Side-chain requirements of a minibinder against a DUF6922 domain-containing protein

The target was a DUF6922 domain-containing protein from Bacteroidota, possibly a single domain of it: MGKANNISPASDLKQSGKKDKPNLPRHLFWDQRYDEIDWANGYGSIIARVIERGNKEEWEEMVRFYGQPKIINALKNEIKYLADYAIEDACRYFNLRKEELLCYNRKQLRRGHWI

The starting design was a minibinder of 94 residues: NELKKILKKLKEIIKEKLKELGLEGYPYESEVHINEDDQIVLYVDLPAKRMSLTIVLDSKLNIRELYILDSDRERKSYSYEYDDDGKVIKIIKQ

Structure prediction before any mutation:
């Protein structure tokens, strides 16, 4: 059987490329130099950006690239701020209680501090 | 000075686009950034509408790209083309 009958050689060659960066648009990162973004180590800020400003397709791409366990861990332990609407959206999407999120608990402490 | 003149022009661009979109009068916050292609990028956040705009300008401060994220998390994207006199000749919805 000739190579013309094998339909997916490019996807086999792109295994490492699949994990290089997510397919997220430049305009989602309007305040950064896109080509300098550290997609692997900067995942906390990238996840926060997608949750606050991403469309539905970009949320799905975030989940595909990072995986749900890493995103949930970042929400619980690493992401220090999300707007209130984004907390609601993240909890709905990942089936979490807002009290599980680091950023929510930080907001409650700051509200008490300001009183 | 020239910086204040440019900032005033950027604020006018934002206000005109918001008026065109029927968003005049809603509170908003805006940011000015430079992207990797040295283009000015305006980010406009309208929290009461759960909407945001990203506006990419060329060196003449003409809008080249517009991105609108609406309250349903749908993004509308537009590209603008101009003639040599700076008049818009085409708006491409993507």
């Amino acid at each position: 059987m000739g190579k013309a009958n094998n339909i997916s050689p490019a996807s086999d060659l792109k295994q490492s490329g699949k994990k290089d960066k997510p397919n997220l648009p430049r305009h989602l990162f309007w305040d950064q130099r896109y080509d300098e973004i550290d997609w692997a180590n900067g995942y906390g800020s990238i996840i926060a950006r997608v949750i606050e400003r991403g469309n539905k397709e970009e949320w799905e791409e975030m989940v595909r690239f990072y995986g749900q366990p890493k995103i949930i861990n970042a929400l619980k332990n690493e992401i220090k701020y999300l707007a209130d609407y984004a907390i609601e959206d993240a909890c709905r999407y990942f089936n979490l209680r807002k009290e599980e999120l680091l950023c929510y608990n930080r907001k409650q402490l700051r509200r008490g501090h300001w009183i | 000075n020239e910086l204040k003149k440019i900032l005033k022009k950027l604020k006018e661009i934002i206000k005109e686009k918001l008026k065109e979109l029927g968003l005049e009068g809603y509170p908003y916050e805006s940011e000015v950034h430079i992207n990797e292609d040295d283009q000015i990028v305006l980010y406009v956040d309208l929290p009461a509408k759960r909407m945001s705009l990203t506006i990419v300008l060329d060196s003449k401060l003409n809008i080249r790209e517009l991105y609108i994220l609406d309250s349903d998390r749908e993004r509308k994207s537009y590209s603008y083309e101009y003639d040599d006199d700076g008049k818009v000749i085409k708006i491409i919805k993507q």

The site on the target combined helices and loops. It offered the aromatic rings of His27, Trp30, Trp59 and Tyr85, the acidic groups of Glu58 and Asp89, and a stretch from Ile51 to Asn55 that presented both the basic Arg53 and accessible backbone. The binder met this surface mainly with side chains from its strands. All structures were predicted, and all outcomes were computed from them rather than measured. Each trial mutated the best design so far, the incumbent, and was compared with it.

(1) Glu31Asp+Leu69Tyr altered two binder strands. Glu31, on the first, had hydrogen-bonded to target Trp30, while Leu69, on the fourth, had rested against target Arg53 and Asn55. The variant ranked far worse and was discarded. It could not be placed reliably on the target. The shorter acid may have fallen short of Trp30, or the tyrosine may have been too bulky.

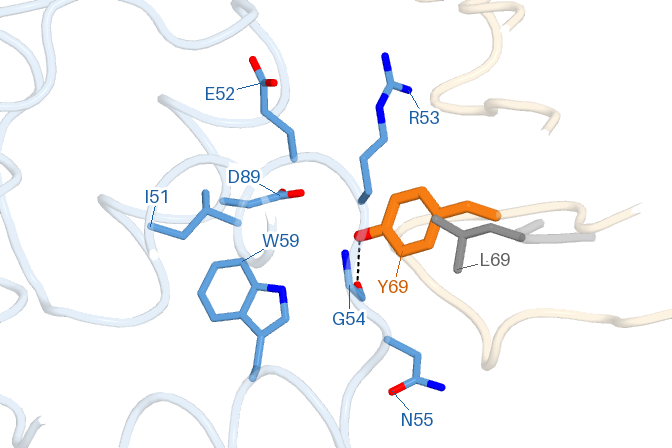
Leu69Tyr, with the old side chain in gray, the new one in orange and target residues, including Arg53, Gly54 and Asn55, in blue. These views use one predicted model apiece and draw its polar contacts as dashes; the text counts only contacts that most of the models share.

(2) Glu31Lys+Asp70Asn reversed the charge of the residue bonded to target Trp30 and neutralized a fourth-strand aspartate that had no lasting target contact. The pair ranked better and became the incumbent. Binder Lys31 and Val41 now lay against Trp30, although the lysine was near the like charge of target Arg53, and binder Glu74 lost its salt bridge to target Lys56. Fuller cover of the indole ring may have outweighed these costs, but neither mutation was tested alone.

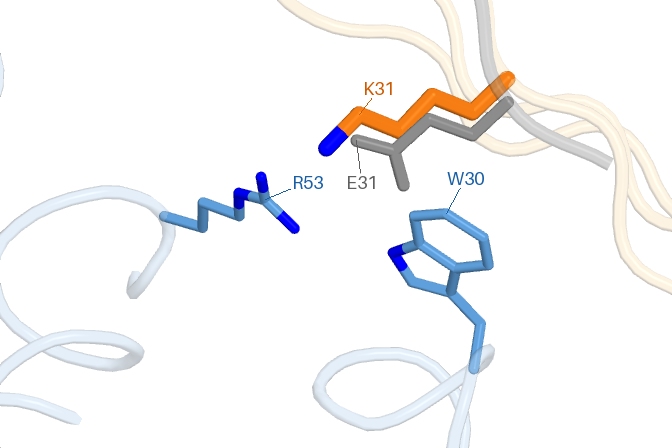
Glu31Lys beside target Trp30 and Arg53.

(3) Asp38Gly+Gly86Asp changed two binder loop residues, neither of which had consistently touched the target. The result was a predicted gain, and both mutations were carried forward. The new residues also stayed off the target, so the contacts did not explain the improvement.

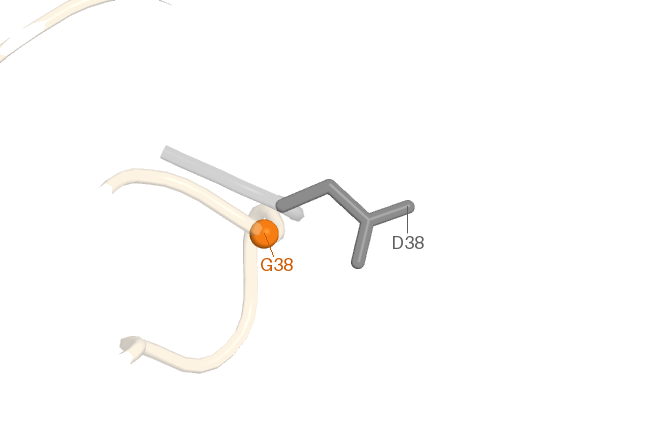
Asp38Gly, with no target residue near enough to be drawn.

(4) Leu69Arg+Glu74Leu put a long cation in place of the leucine lying along target Arg53, Gly54 and Asn55, and replaced a fifth-strand glutamate that by then had no regular target partner. The modelled interface deteriorated sharply, and the incumbent stood. No dependable binding arrangement emerged. Crowding and repulsion between binder Arg69 and target Arg53 were plausible causes, though Leu74 may have contributed.

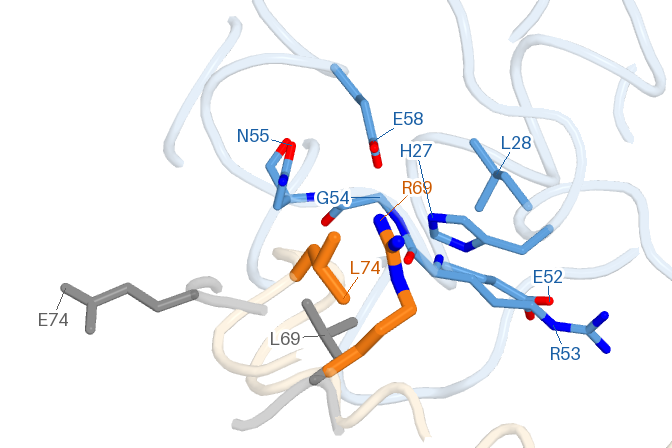
Leu69Arg+Glu74Leu laid onto the earlier design's pose, near target Arg53, Gly54, Asn55 and Glu58.

(5) Tyr43Gln removed a second-strand aromatic residue that had leaned on target Trp30 and Arg53 and hydrogen-bonded to the latter. This single mutation was predicted to boost binding and was kept. Gln43 still touched Trp30 but no longer met Arg53. The hydrogen bond was apparently dispensable, and the slimmer polar side chain may have left the arginine more room beside its salt-bridge partner, binder Asp45.

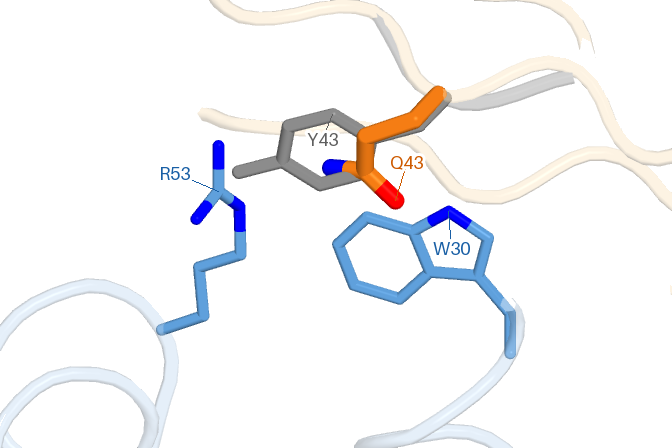
Tyr43Gln with target Trp30 and Arg53.

(6) Lys90Arg exchanged one basic residue for another on the binder's sixth strand, where the lysine had made no persistent target contact. The ranking was essentially unchanged, and the incumbent was retained. Arg90 likewise found no partner, consistent with a conservative change outside the interface.

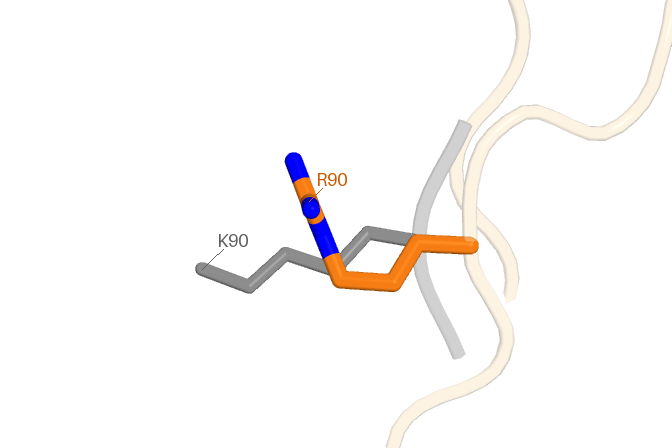
Lys90Arg, with no target residue within drawing range.

(7) Glu36Lys+Tyr67Gln affected a binder loop glutamate, which had formed a salt bridge with target Arg26 and touched Arg33, and a fourth-strand tyrosine set against target His27. A large predicted loss followed, and neither mutation was kept. The complex could not be modelled with confidence. A lysine facing arginines would be expected to repel them, and glutamine offered His27 no ring, so either change could have been responsible.

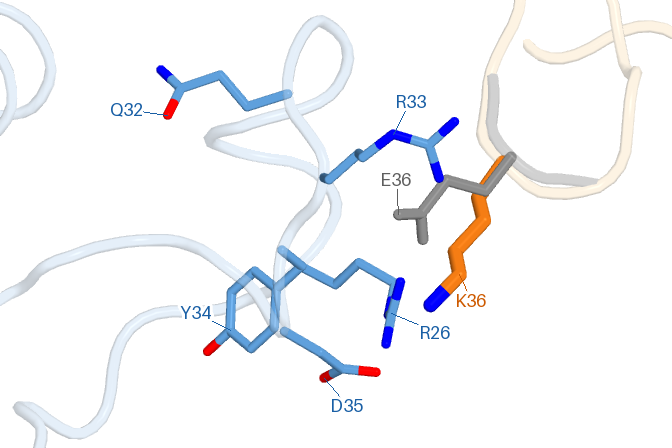
Glu36Lys laid onto the earlier design's pose, near target Arg26, Arg33, Tyr34 and Asp35.

(8) Asp45Trp+Leu69Ser replaced the second-strand acid paired with target Arg53 and shortened the leucine covering target Arg53, Gly54 and Asn55. The combination was predicted to diminish binding greatly and was set aside. The binder had no well-defined position, perhaps because Arg53 had lost both a countercharge and a nonpolar neighbour. The two effects could not be separated.

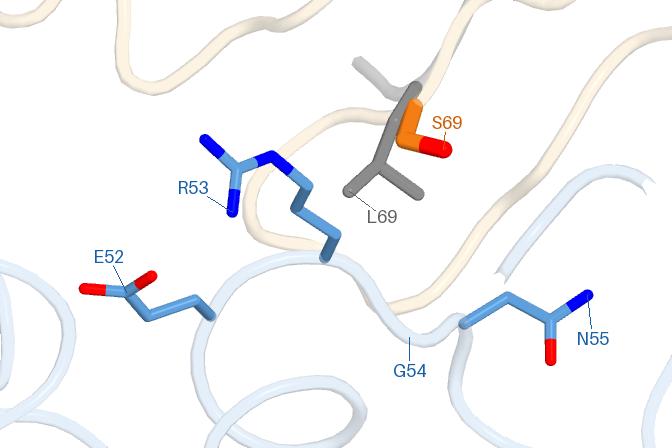
Leu69Ser laid onto the earlier design's pose, beside target Glu52, Arg53, Gly54 and Asn55.

(9) Arg73Leu+Arg75Lys changed two arginines on the binder's fifth strand. Arg73 had hydrogen-bonded to the target backbone at Ile51, Gly54 and Lys56, lain against Lys56 and Trp59, and paired with Asp89. Arg75 had touched target His27, bonded to the Arg53 backbone and paired with Glu58. The variant ranked far worse and was dropped. The binder sat differently, with Leu73 against target Lys80 and Arg106, and Lys75 bonded to target Asn105 and the backbone of Lys76 and Glu100. The guanidinium groups, each offering a charge and several hydrogen-bond donors, had probably helped to fix the original placement.

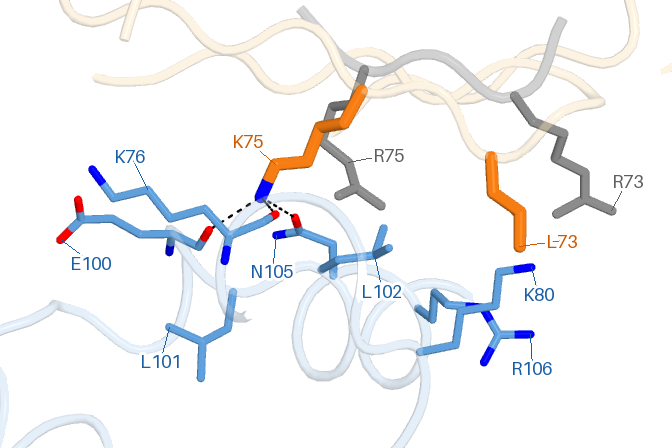
Arg73Leu+Arg75Lys with the old binder laid onto the new pose, among target Lys76, Lys80, Glu100, Asn105 and Arg106.

(10) Ser30Pro+Val41Pro introduced prolines into the binder's first and second strands. Ser30 had lacked a stable target contact, whereas Val41 had touched target Trp30. The modelled interface improved, making this the new incumbent. Pro41 kept the tryptophan contact, Pro30 made none, and binder Arg73 ceased to pack against target Lys56. Proline often disrupts strands, but its ring can sit well on an aromatic face and it stiffens the backbone, so either proline might have helped here.

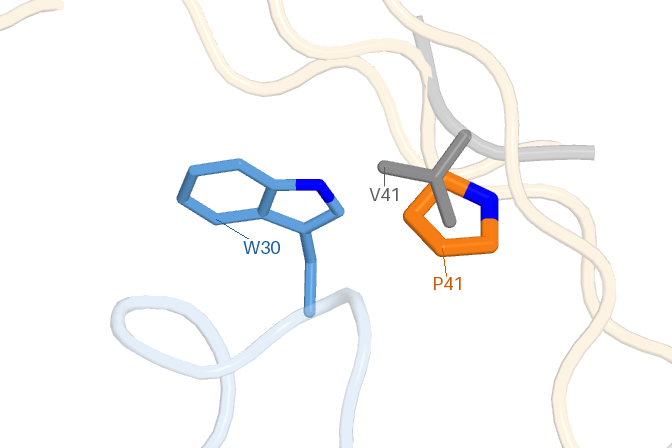
Val41Pro next to target Trp30.

(11) Leu69Tyr, this time alone, enlarged the binder residue that lay over target Arg53, Gly54 and Asn55. The predicted loss was severe, and leucine stayed. No credible complex was obtained, which showed that this mutation sufficed to disrupt the model. A rigid phenol ring probably could not fit so close to the target backbone.

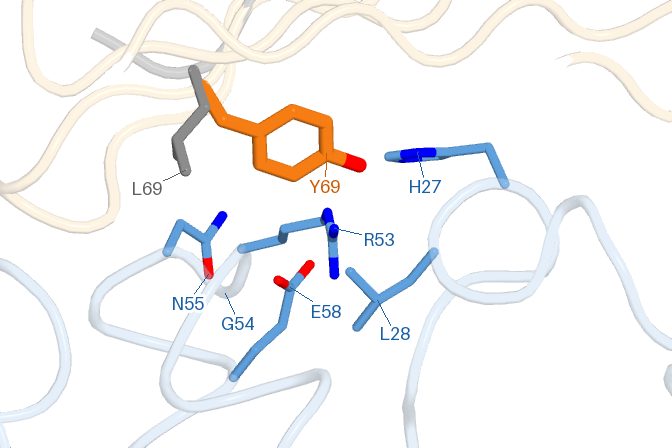
Leu69Tyr laid onto the earlier design's pose, with target His27, Arg53, Gly54 and Asn55.

(12) Pro41Ala+Leu69Ile trimmed the proline beside target Trp30 and moved the branch point of the side chain spanning target Arg53 to Asn55. The design ranked far worse and was not adopted. Ala41 still met Trp30, but Ile69 reached only Arg53. Binder Gln43 now pressed on Arg53 too, binder Arg50 gained a salt bridge to target Glu88, and binder Pro47 left target Tyr85. Leucine's shape thus seemed to matter beyond its hydrophobicity, although the alanine may have shared the blame.

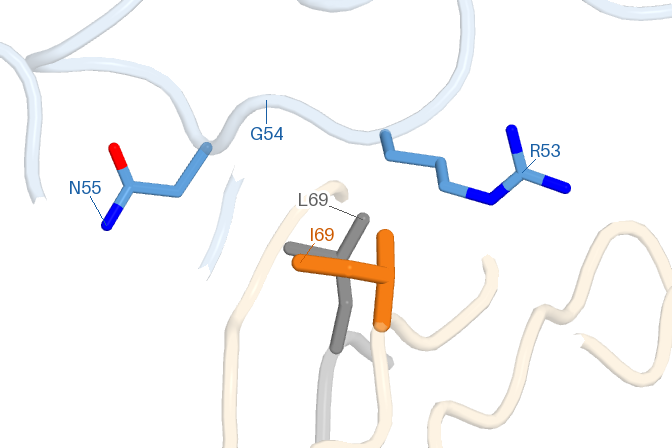
Leu69Ile with target Arg53, Gly54 and Asn55.

(13) His33Gln+Arg73Ser substituted a first-strand histidine lying on target Trp30 and Asp31, along with the arginine that engaged the target's backbone, Trp59 and Asp89. Predicted binding diminished steeply, leaving the incumbent in place. The binder's position on the target became uncertain. Serine was presumably too short to replace the arginine's interactions, and removing the histidine ring may have added to the cost.

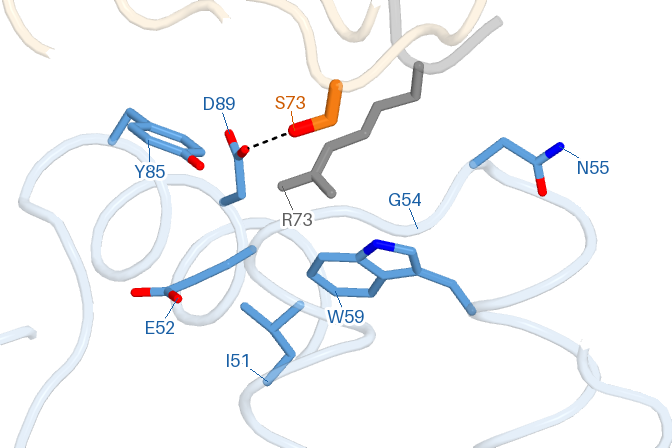
Arg73Ser among target Ile51, Gly54, Trp59 and Asp89.

(14) Pro47Arg placed a long, charged side chain in a binder loop where proline had rested on target Tyr85. The variant ranked about level with the incumbent and did not replace it. Arg47 touched target Ala83 and Tyr85 and formed a salt bridge with Glu52, while binder Arg73 regained its packing against target Lys56. Repulsion between Arg47 and the nearby target Arg53 may have cancelled these additions.

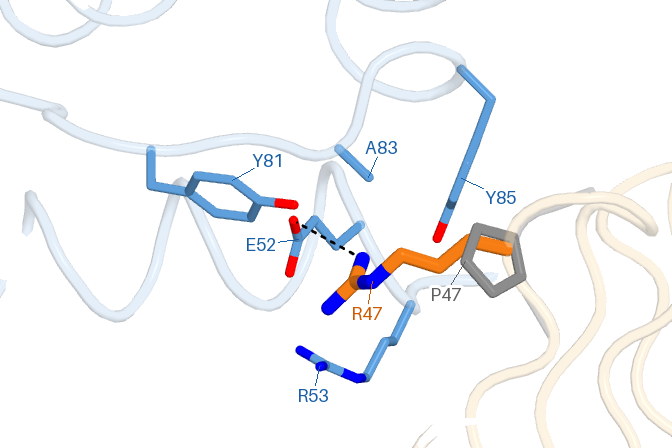
Pro47Arg with target Glu52, Arg53, Ala83 and Tyr85.

(15) Gln43Leu made a hydrophobic substitution for the binder glutamine that touched target Trp30. The modelled interface deteriorated greatly, so glutamine was retained. Leu43 contacted both Trp30 and target Arg53, and binder Pro47 lost its contact with target Tyr85. Like the original tyrosine, leucine encroached on Arg53, and it may have crowded that charged group without offering any polar partner in return.

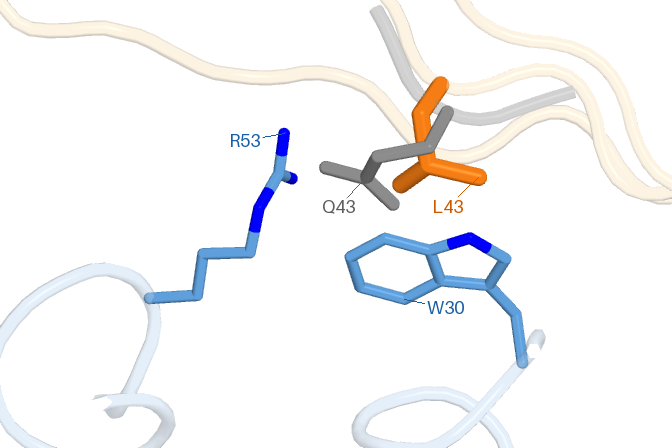
Gln43Leu beside target Trp30 and Arg53.

(16) Gln43Val+Arg75Asn shortened two binder side chains. Gln43 had touched target Trp30, and Arg75 had engaged target His27, Asn55, Glu58 and the Arg53 backbone. The pair ranked worse and was rejected. Val43 stayed on Trp30, but Asn75 kept only Asn55. Binder Glu74 recovered its salt bridge to target Lys56, while binder Pro47 parted from target Tyr85. The arginine's lost reach and charge were a likely cause, though the valine's effect was not isolated.

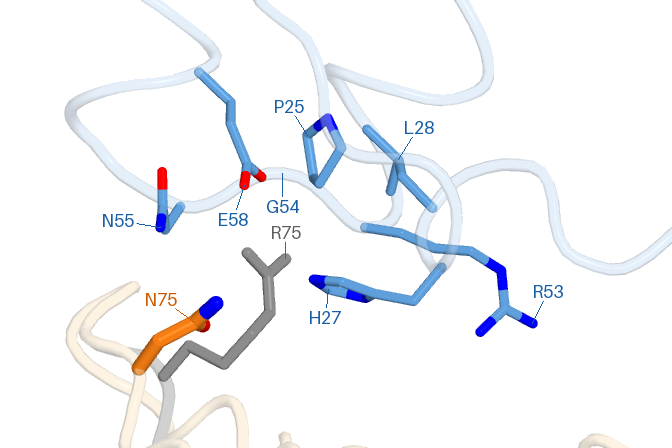
Arg75Asn with target His27, Arg53, Asn55 and Glu58.

(17) Gln43Tyr+Arg75Leu restored tyrosine at the position touching target Trp30 and made nonpolar the residue bonded to target Glu58 and the Arg53 backbone. The outcome was a large predicted loss, and the incumbent remained. Leu75 lay against target His27 and Asn55 without either polar bond. Tyr43 again touched Trp30 and bonded to Arg53, which lost its salt bridge to binder Asp45, and binder Pro47 left target Tyr85. New contacts from binder Lys31 to Trp30 and from binder Arg73 to the target Glu52 backbone evidently did not compensate. Both mutations may have contributed by removing charge pairs.

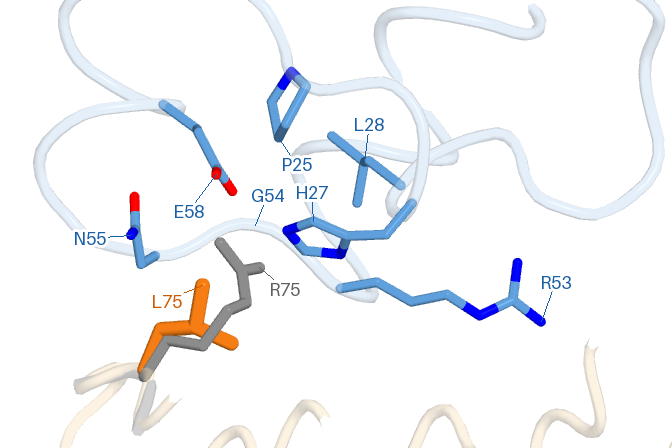
Arg75Leu among target His27, Arg53, Asn55 and Glu58.

The best design overall came from trial 10. It carried Ser30Pro+Glu31Lys+Asp38Gly+Val41Pro+Tyr43Gln+Asp70Asn+Gly86Asp, ranked far better than the start and had a confidently predicted interface.

Its sequence was: NELKKILKKLKEIIKEKLKELGLEGYPYEPKVHINEDGQIPLQVDLPAKRMSLTIVLDSKLNIRELYILNSDRERKSYSYEYDDDDKVIKIIKQ

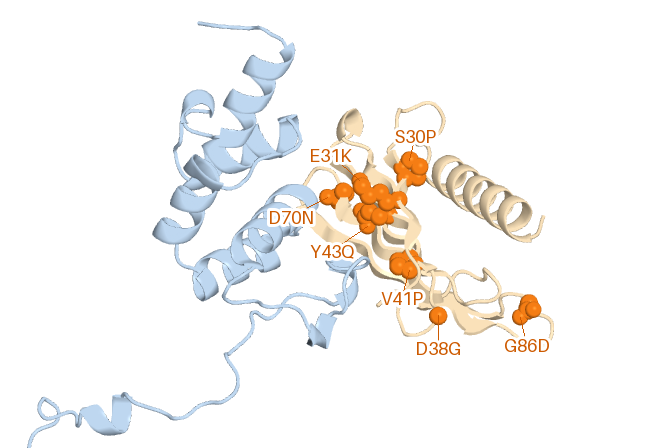
The whole final complex, with the target in pale blue, the binder in pale orange and the side chains that differ from the start as orange spheres.

The predictions favored an interface built around the target's Ile51 to Asn55 stretch. Binder Arg73 and Arg75 bonded to its backbone while pairing with target Asp89 and Glu58, binder Asp45 countered Arg53, and binder Leu69 covered Arg53 to Asn55. Every variant lacking one of these four ranked worse, usually far worse, although only Leu69 was ever replaced alone. Around target Trp30, the preferred binder presented His33, Pro41 and Gln43, with glutamine ranking above both tyrosine and leucine in direct comparisons. At the margins, binder Tyr67 met target His27, binder Glu36 paired with target Arg33, and binder Pro47 and Arg50 lay on target Tyr85, with Arg50 also bridging to Asp89.

In sum, the models favored arginines at binder positions 73 and 75, acids at 36 and 45, leucine at 69, ring-bearing side chains at 33, 41 and 67, and a slim polar residue at 43. They argued against changing the size or branching of position 69, crowding target Arg53 from position 43, or trading the arginines' hydrogen bonds and salt bridges for nonpolar contact.